A binder for the HPr family phosphocarrier protein from Lachnospiraceae has to cover a chemically mixed surface: a short helix carrying both greasy side chains and serines, bordered by strands and loops rich in lysine. Covering such a site means shielding nonpolar groups from water without leaving polar ones short of partners.

The target sequence was: MKKESIEILAPEGLHARPAGVIVKEAAKFASEIKLAKGAKEVNAKKLISVLSLGAKKGEVVVLTVEGADEDAAFDKIKTLILEAE

The starting antibody Fv had these heavy (HC) and light (LC) chain sequences: VH: EVQLQESGPSLVKPSQTLSLTCSVTGDSITRHAFSWIRKFPGNKLEYMGYILQDGSAGYHPSLKSRISITRDTSKNQHYLQLSSVTTEDTATYYCANYLLDYWGEGTLVTVSA VL: DIVLTQSPATLSVTPGDSVSLSCRASQSIDKDLHWYQQKSHESPRLLIKYASTLMSGIPSRFSGSGSGTDFTLSINSVETEDFGMYFCQQDKNDKFTFGGGTKLEIK

In silico complex, binder last:
């Protein structure tokens, strides 16, 4: 299991476009991928669930990845979160 | 702590529009996503739709032609409208957060001539 | 739509008994299965998230298990406050459906 806190840098947060990119890429991995903000935790492979976090610029999300391909999945999804515009 | 309370008419006539309010206290509705659910006589639960932090909404396909979920951020409320109701729309209506972690008290709506 | 079938429809027990409630999905929903309790005149209360994660404030006599299509809610040593309706709910692919419920009642 890999788990890390990541600050949202995207000016408009994890809105529909960056959320869609994250969800599409997360779906390619076998690992379970979760995003949390405070008490809210969602499956990162579900678009509306990710949008329901309401993660904004400057807020922190916790990325948790567990599975056979967790190293690759973690690195890819973390990069997408950090590079979201 | 976020709290939810449904309100609206308890009796609606067939063919009319059912209009319900979910009043939210404890935080701004712009920080949360919400859902509407109804429970029919006989304990059958049905998910109706959601509204996101930006006000965009989505609906169950079976209701899509009759349902609208909207909000008023200045009143910290979101609303359910269900048009062209029949007696089969008689149910207890609940609002909840999107993932259904916490629910309002529910309000019974009877559709009767 | 993914159909959730709960059994039994009614379960009559004496306080102190241990029970198991079943929820079966019409296709795999992985662990995206959640359990709710609804007592008379109350709103549903979330007990178990993601098949097995016990929610804060829920007594440890409740537990959940399963993955894929077959799920179980267990109550070890039923207490009088536990009587009521129990629903399973799934949200795979952001599409929510509920089981028909199991009524837990005093014998």
């Amino acid at each position: 299991m890999k788990k890390e806190s990541i600050e949202i840098l995207a000016p408009e947060g994890l809105h529909a476009r960056p959320a869609g990119v994250i969800v599409k890429e997360a779906a390619k991995f076998a690992s379970e991928i979760k995003l949390a903000k405070g008490a809210k935790e969602v499956n990162a492979k579900k678009l509306i669930s990710v949008l329901s976090l309401g993660a904004k610029k400057g807020e922190v999300v916790v990325l948790t990845v567990e599975g056979a391909d967790e190293d690759a999945a973690f690195d890819k999804i973390k990069t997408l979160i950090l590079e979201a515009e | 702590e976020v709290q939810l309370q449904e309100s609206g008419p308890s009796l609606v006539k067939p063919s009319q529009t059912l209009s319900l309010t979910c009043s939210v206290t404890g935080d701004s509705i712009t920080r949360h996503a919400f859902s509407w659910i109804r429970k029919f006589p006989g304990n059958k639960l049905e998910y109706m739709g959601y509204i996101l932090q930006d006000g965009s909404a989505g609906y169950h396909p079976s209701l899509k032609s009759r349902i609208s979920i909207t909000r008023d951020t200045s009143k910290n409320q979101h609303y359910l409208q269900l048009s062209s109701v029949t007696t089969e729309d008689t149910a207890t209506y609940y609002c909840a957060n999107y993932l259904l972690d916490y629910w309002g008290e529910g309000t019974l709506v009877t559709v009767s001539a | 739509d993914i159909v959730l079938t709960q059994s039994p429809a009614t379960l009559s027990v004496t306080p102190g008994d241990s029970v198991s409630l079943s929820c079966r999905a019409s296709q795999s929903i992985d662990k995206d299965l959640h359990w709710y309790q609804q007592k008379s005149h109350e709103s549903p209360r979330l007990l178990i998230k993601y098949a097995s994660t016990l929610m804060s404030g829920i007594p440890s006599r409740f537990s959940g298990s399963g993955s894929g299509t077959d799920f179980t809610l267990s109550i070890n040593s039923v207490e009088t406050e536990d009587f009521g309706m129990y629903f399973c709910q799934q949200d795979k692919n952001d599409k929510f459906t509920f089981g028909g419920g199991t009524k837990l009642e005093i014998k």

Residues are numbered sequentially along each chain, and those without an HC or LC prefix belong to the target. Every structure and outcome here was computed, and nothing was measured.

In the starting model, HC Ala33, Tyr50, Leu52, Gln53 and Tyr98 covered the helix at Ile48, Leu51 and Ser52. LC Asp32 and Asp91 formed salt bridges with Lys46, while LC Asp94 hydrogen-bonded to the start of the helix. This design was the first lead, and each step made one substitution in the current lead.

The first step, LC D32L, lowered predicted affinity. The aspartate in CDR-L1 had paired with Lys46, whereas the uncharged leucine lay against Asn43. LC Asp94 also lost its hydrogen bonds to the backbone of Leu47, Ile48 and Ser49. New contacts, including HC Leu99 against Val42, apparently did not repay these losses.

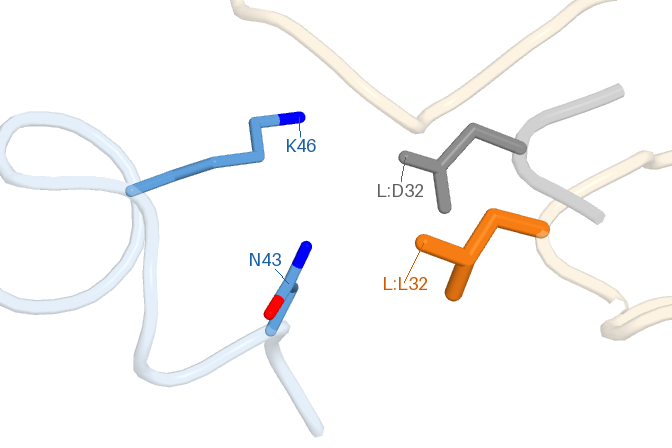
LC D32L is shown with Asn43 and Lys46, with the old side chain gray, the new one orange and target residues blue. Each close-up shows one of several predicted models, with close polar atoms joined by dashes; the text counts only contacts that most of the models share.

HC Y98S, in CDR-H3, ranked far lower. The tyrosine had rested against Ile48 and Ser52, and with serine the complex could not be modelled reliably. Serine keeps a hydroxyl but lacks the ring, which probably supplied the surface needed to cover the helix.

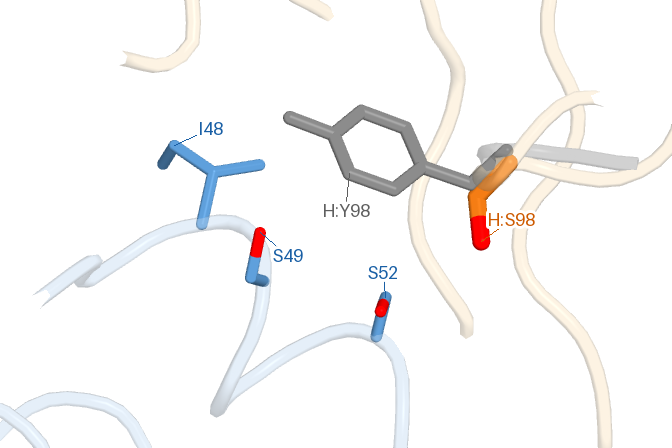
HC Y98S is laid onto the earlier design's pose, beside Ile48, Ser49 and Ser52.

With LC D91E, in CDR-L3, the design was expected to be a weaker binder. Glutamate retained the backbone hydrogen bond to Lys46 but lost the salt bridge, and LC Asp94 gave up part of its hold on the helix. Since the charge was unchanged, the extra methylene probably put the carboxylate in a poorer position.

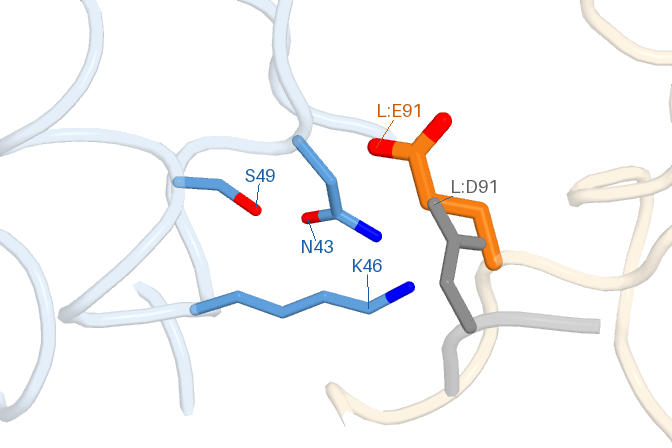
LC D91E is shown with Asn43, Lys46 and Ser49.

The predicted effect of HC Y98R was strongly negative. Tyrosine's contacts with Ile48 and Ser52 gave way to an uncertain binding arrangement. Arginine is large, but its flexible, charged side chain seemed a poor replacement for an aromatic ring.

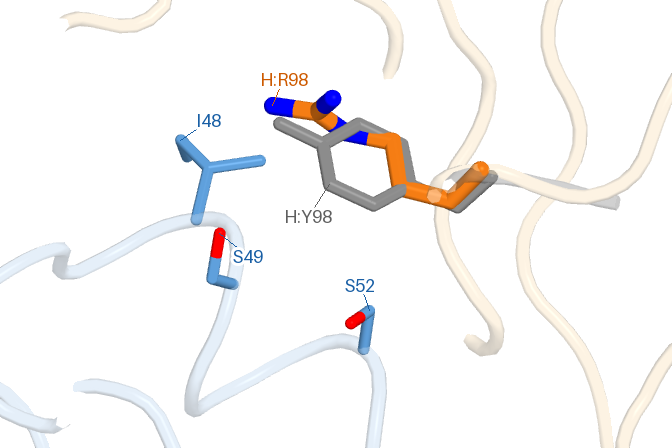
HC Y98R is shown with Ile48, Ser49 and Ser52.

LC D32I gave much lower predicted affinity. Isoleucine only grazed Asn43, and Lys46 lost its salt bridges to both this position and LC Asp91. LC Asp94 also lost its bonds to the backbone of Leu47 and Ile48. As with leucine, removing this acid appeared to unsettle the surrounding polar network.

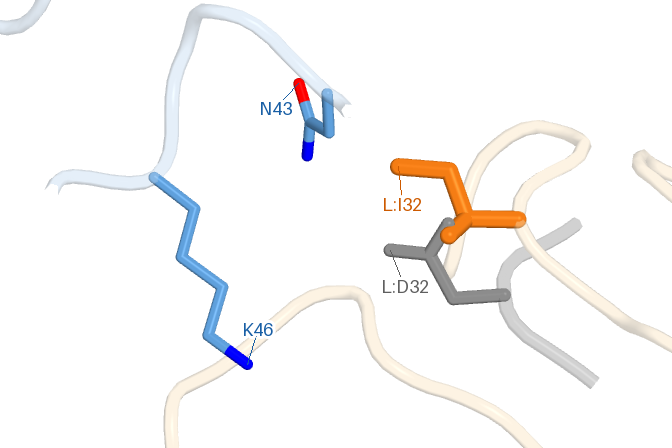
LC D32I is shown with Asn43 and Lys46.

The next step, LC D94Q in CDR-L3, ranked lower. Aspartate had touched Lys46 and Ile48 and hydrogen-bonded to the Ser49 side chain and the backbone of Leu47, Ile48 and Ser49. Glutamine kept only the contact with Ile48. The first turn of a helix exposes backbone NH groups, and a short carboxylate probably capped them better than a longer, neutral amide could.

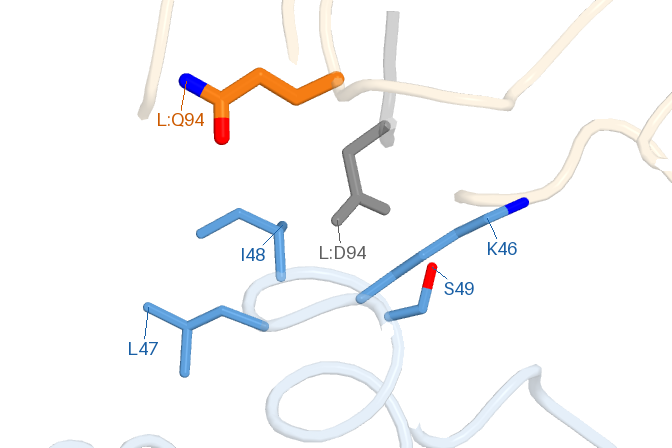
LC D94Q is shown with Lys46, Leu47, Ile48 and Ser49.

LC D91F was expected to be a far weaker binder. The aspartate had held Lys46 through a salt bridge and a backbone hydrogen bond, but the phenylalanine variant had no dependable docked structure. The ring offered no countercharge and may also have crowded the lysine.

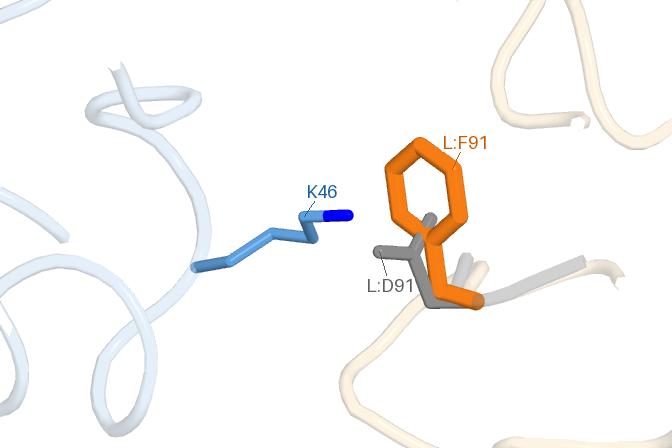
LC D91F is laid onto the earlier design's pose, beside Lys46.

For HC Y98A, predicted affinity was much lower, and the Fv's placement became uncertain. A methyl group could hardly replace the ring against Ile48 and Ser52. Together with serine and arginine, this suggested that the position needed a broad, largely nonpolar face.

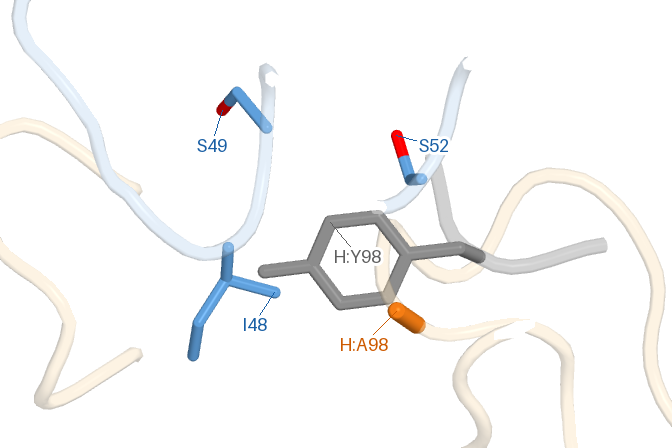
HC Y98A is shown with Ile48, Ser49 and Ser52.

HC L52V, in CDR-H2, ranked far lower. Leucine had nestled against Leu51 and Ser52, while valine yielded no trustworthy model of the complex. Both are hydrophobic, so the likely difference was shape: valine is shorter and branches closer to the backbone.

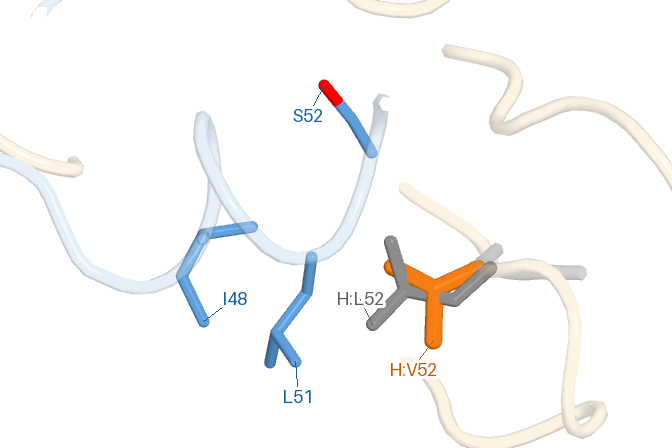
HC L52V is laid onto the earlier design's pose, beside Ile48, Leu51 and Ser52.

LC Y50D, in CDR-L2, raised predicted affinity. Tyrosine had only brushed Lys34, Glu41, Val42 and Asn43 on the target's strands. Aspartate formed a salt bridge with Lys34, and neighbouring LC Lys49 gained a hydrogen bond to the Glu41 backbone. Exchanging a loosely placed ring for a charge pair plausibly explained the gain, and this variant became the current lead.

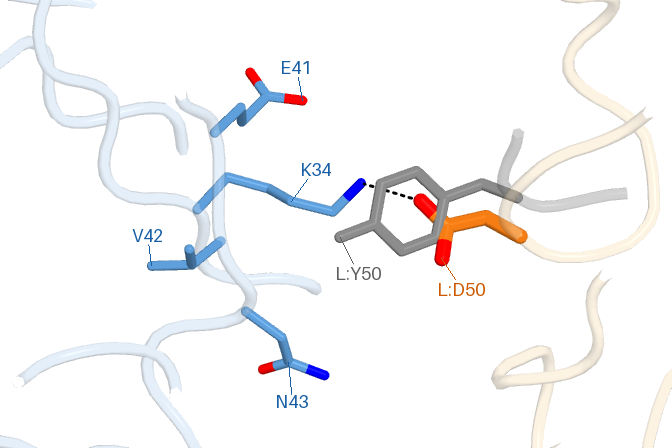
LC Y50D is shown with Lys34, Glu41, Val42 and Asn43.

Adding LC D32E gave a design expected to be a stronger binder, and it became the current lead with both substitutions. Aspartate had lain against Lys46 and formed a salt bridge with it. Glutamate kept the bridge, although LC Lys49 lost its hydrogen bond to Glu41. The contacts alone did not explain the gain, but the longer side chain may have met the lysine more comfortably.

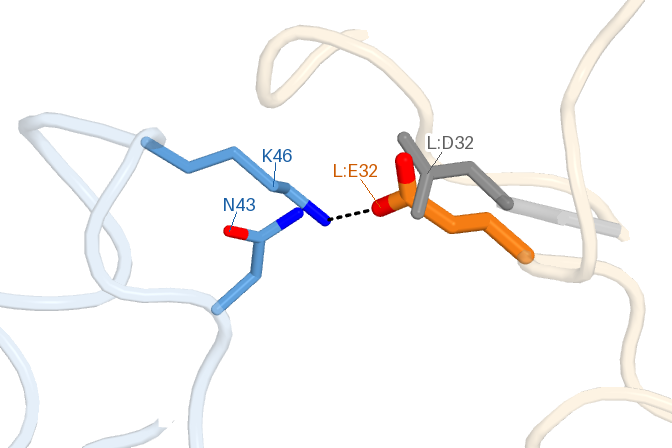
LC D32E is shown with Asn43 and Lys46.

The framework substitution LC K49H had a large negative predicted effect. Lysine had only marginal contact with Glu41, and histidine made no lasting contact with the target. So small a change in contacts did not account for the result, though a longer-range attraction to Glu41 may have been lost.

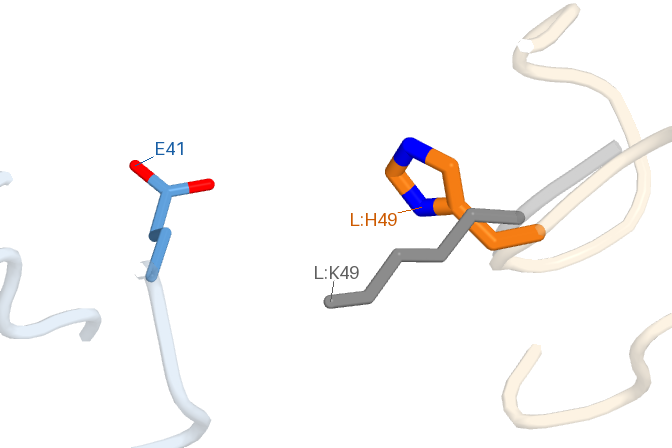
LC K49H is shown with Glu41.

LC K49Y ranked far lower as well. Tyrosine likewise gave up the faint contact with Glu41 and found no consistent partner. Both replacements exchanged a flexible cation for a ring, so charge, shape or support of the adjacent loop could have been responsible.

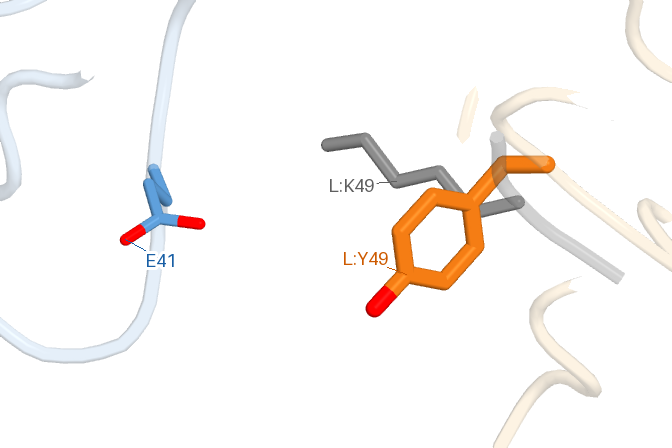
LC K49Y is shown with Glu41.

HC T30R, in CDR-H1, left predicted affinity essentially unchanged and was not carried forward. Threonine had just skimmed Lys56, and arginine did not persistently engage the target. This position probably lay too far out on the rim for the exchange to matter.

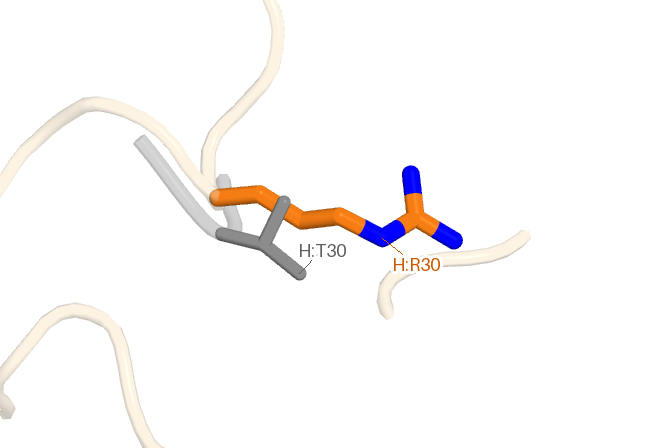
HC T30R is shown with no target residue close enough to be drawn.

With HC Y50V, in CDR-H2, the design was expected to be a much weaker binder. The tyrosine had pressed against Ile48, and the valine variant could not be positioned with confidence. A small branched group probably left that isoleucine poorly covered.

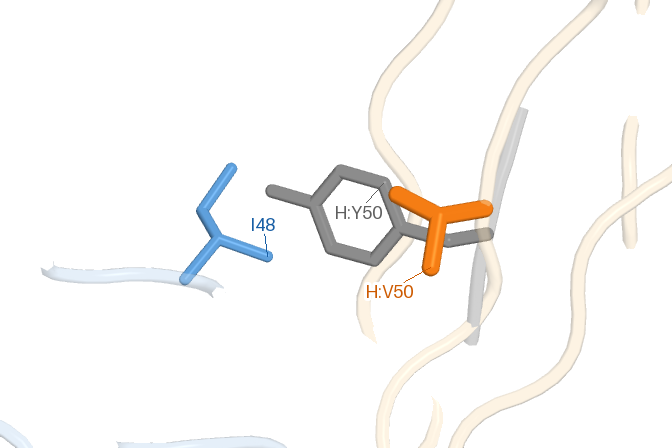
HC Y50V is shown with Ile48.

HC Y98A, now made alongside the two LC substitutions, again ranked far lower. This time a complex was modelled, in which alanine scarcely reached Ile48 and Ser52. HC Leu99 made contact with Ile48, but HC Gln53 lost its packing against Ser52 and LC Asp91 its backbone hydrogen bond to Lys46. The altered light chain evidently could not make up for the missing ring.

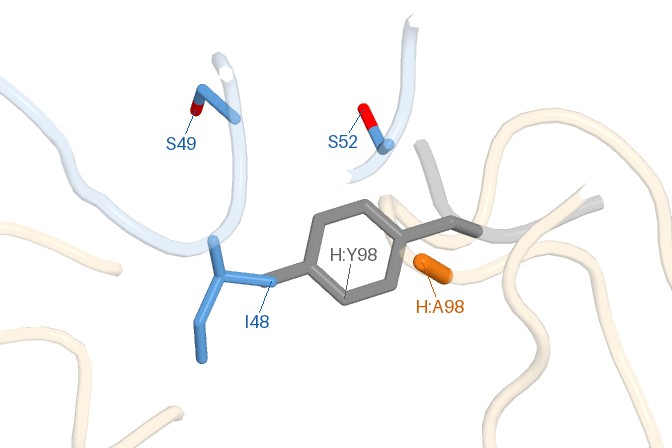
HC Y98A is shown in the later lead with Ile48, Ser49 and Ser52.

The best design overall carried LC Y50D and LC D32E. It ranked far higher than the starting Fv, and its interface was predicted with confidence.

Its sequences were: VH: EVQLQESGPSLVKPSQTLSLTCSVTGDSITRHAFSWIRKFPGNKLEYMGYILQDGSAGYHPSLKSRISITRDTSKNQHYLQLSSVTTEDTATYYCANYLLDYWGEGTLVTVSA VL: DIVLTQSPATLSVTPGDSVSLSCRASQSIDKELHWYQQKSHESPRLLIKDASTLMSGIPSRFSGSGSGTDFTLSINSVETEDFGMYFCQQDKNDKFTFGGGTKLEIK

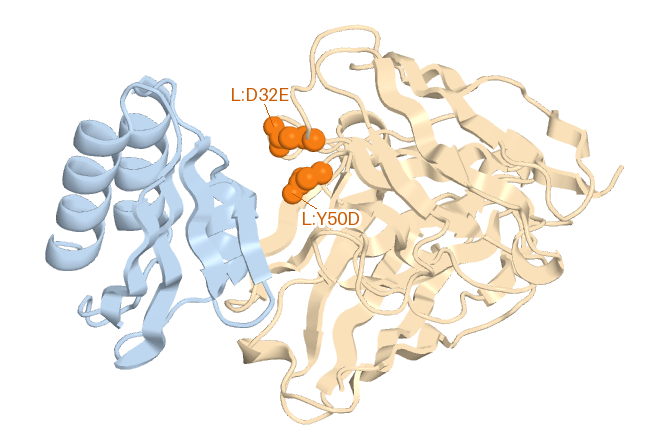
The whole final complex is shown with the target pale blue, the binder pale orange and the side chains that differ from the start as orange spheres.

For this target, the predictions favored large hydrophobic side chains over the helix and well-placed acids beside it. HC Tyr50 and Tyr98 covered Ile48, with HC Tyr98 also reaching Ser52, while HC Leu52 met Leu51. Lys46 was best served by glutamate at LC 32 and aspartate at LC 91, and the start of the helix by aspartate at LC 94. Aspartate was also preferred at LC 50, where it formed a bridge to Lys34 when introduced, although that bridge was not among the final model's main contacts. Lysine was worth keeping at LC 49 despite its slight contact.

The changes to avoid, according to the predictions, were shrinking the HC side chains that covered the helix, placing arginine at HC 98, putting hydrophobic groups in place of the acids around Lys46, exchanging LC Asp94 for glutamine, and putting a ring at LC 49. Length had to be judged position by position, since the same change from aspartate to glutamate raised predicted affinity at LC 32 and lowered it at LC 91.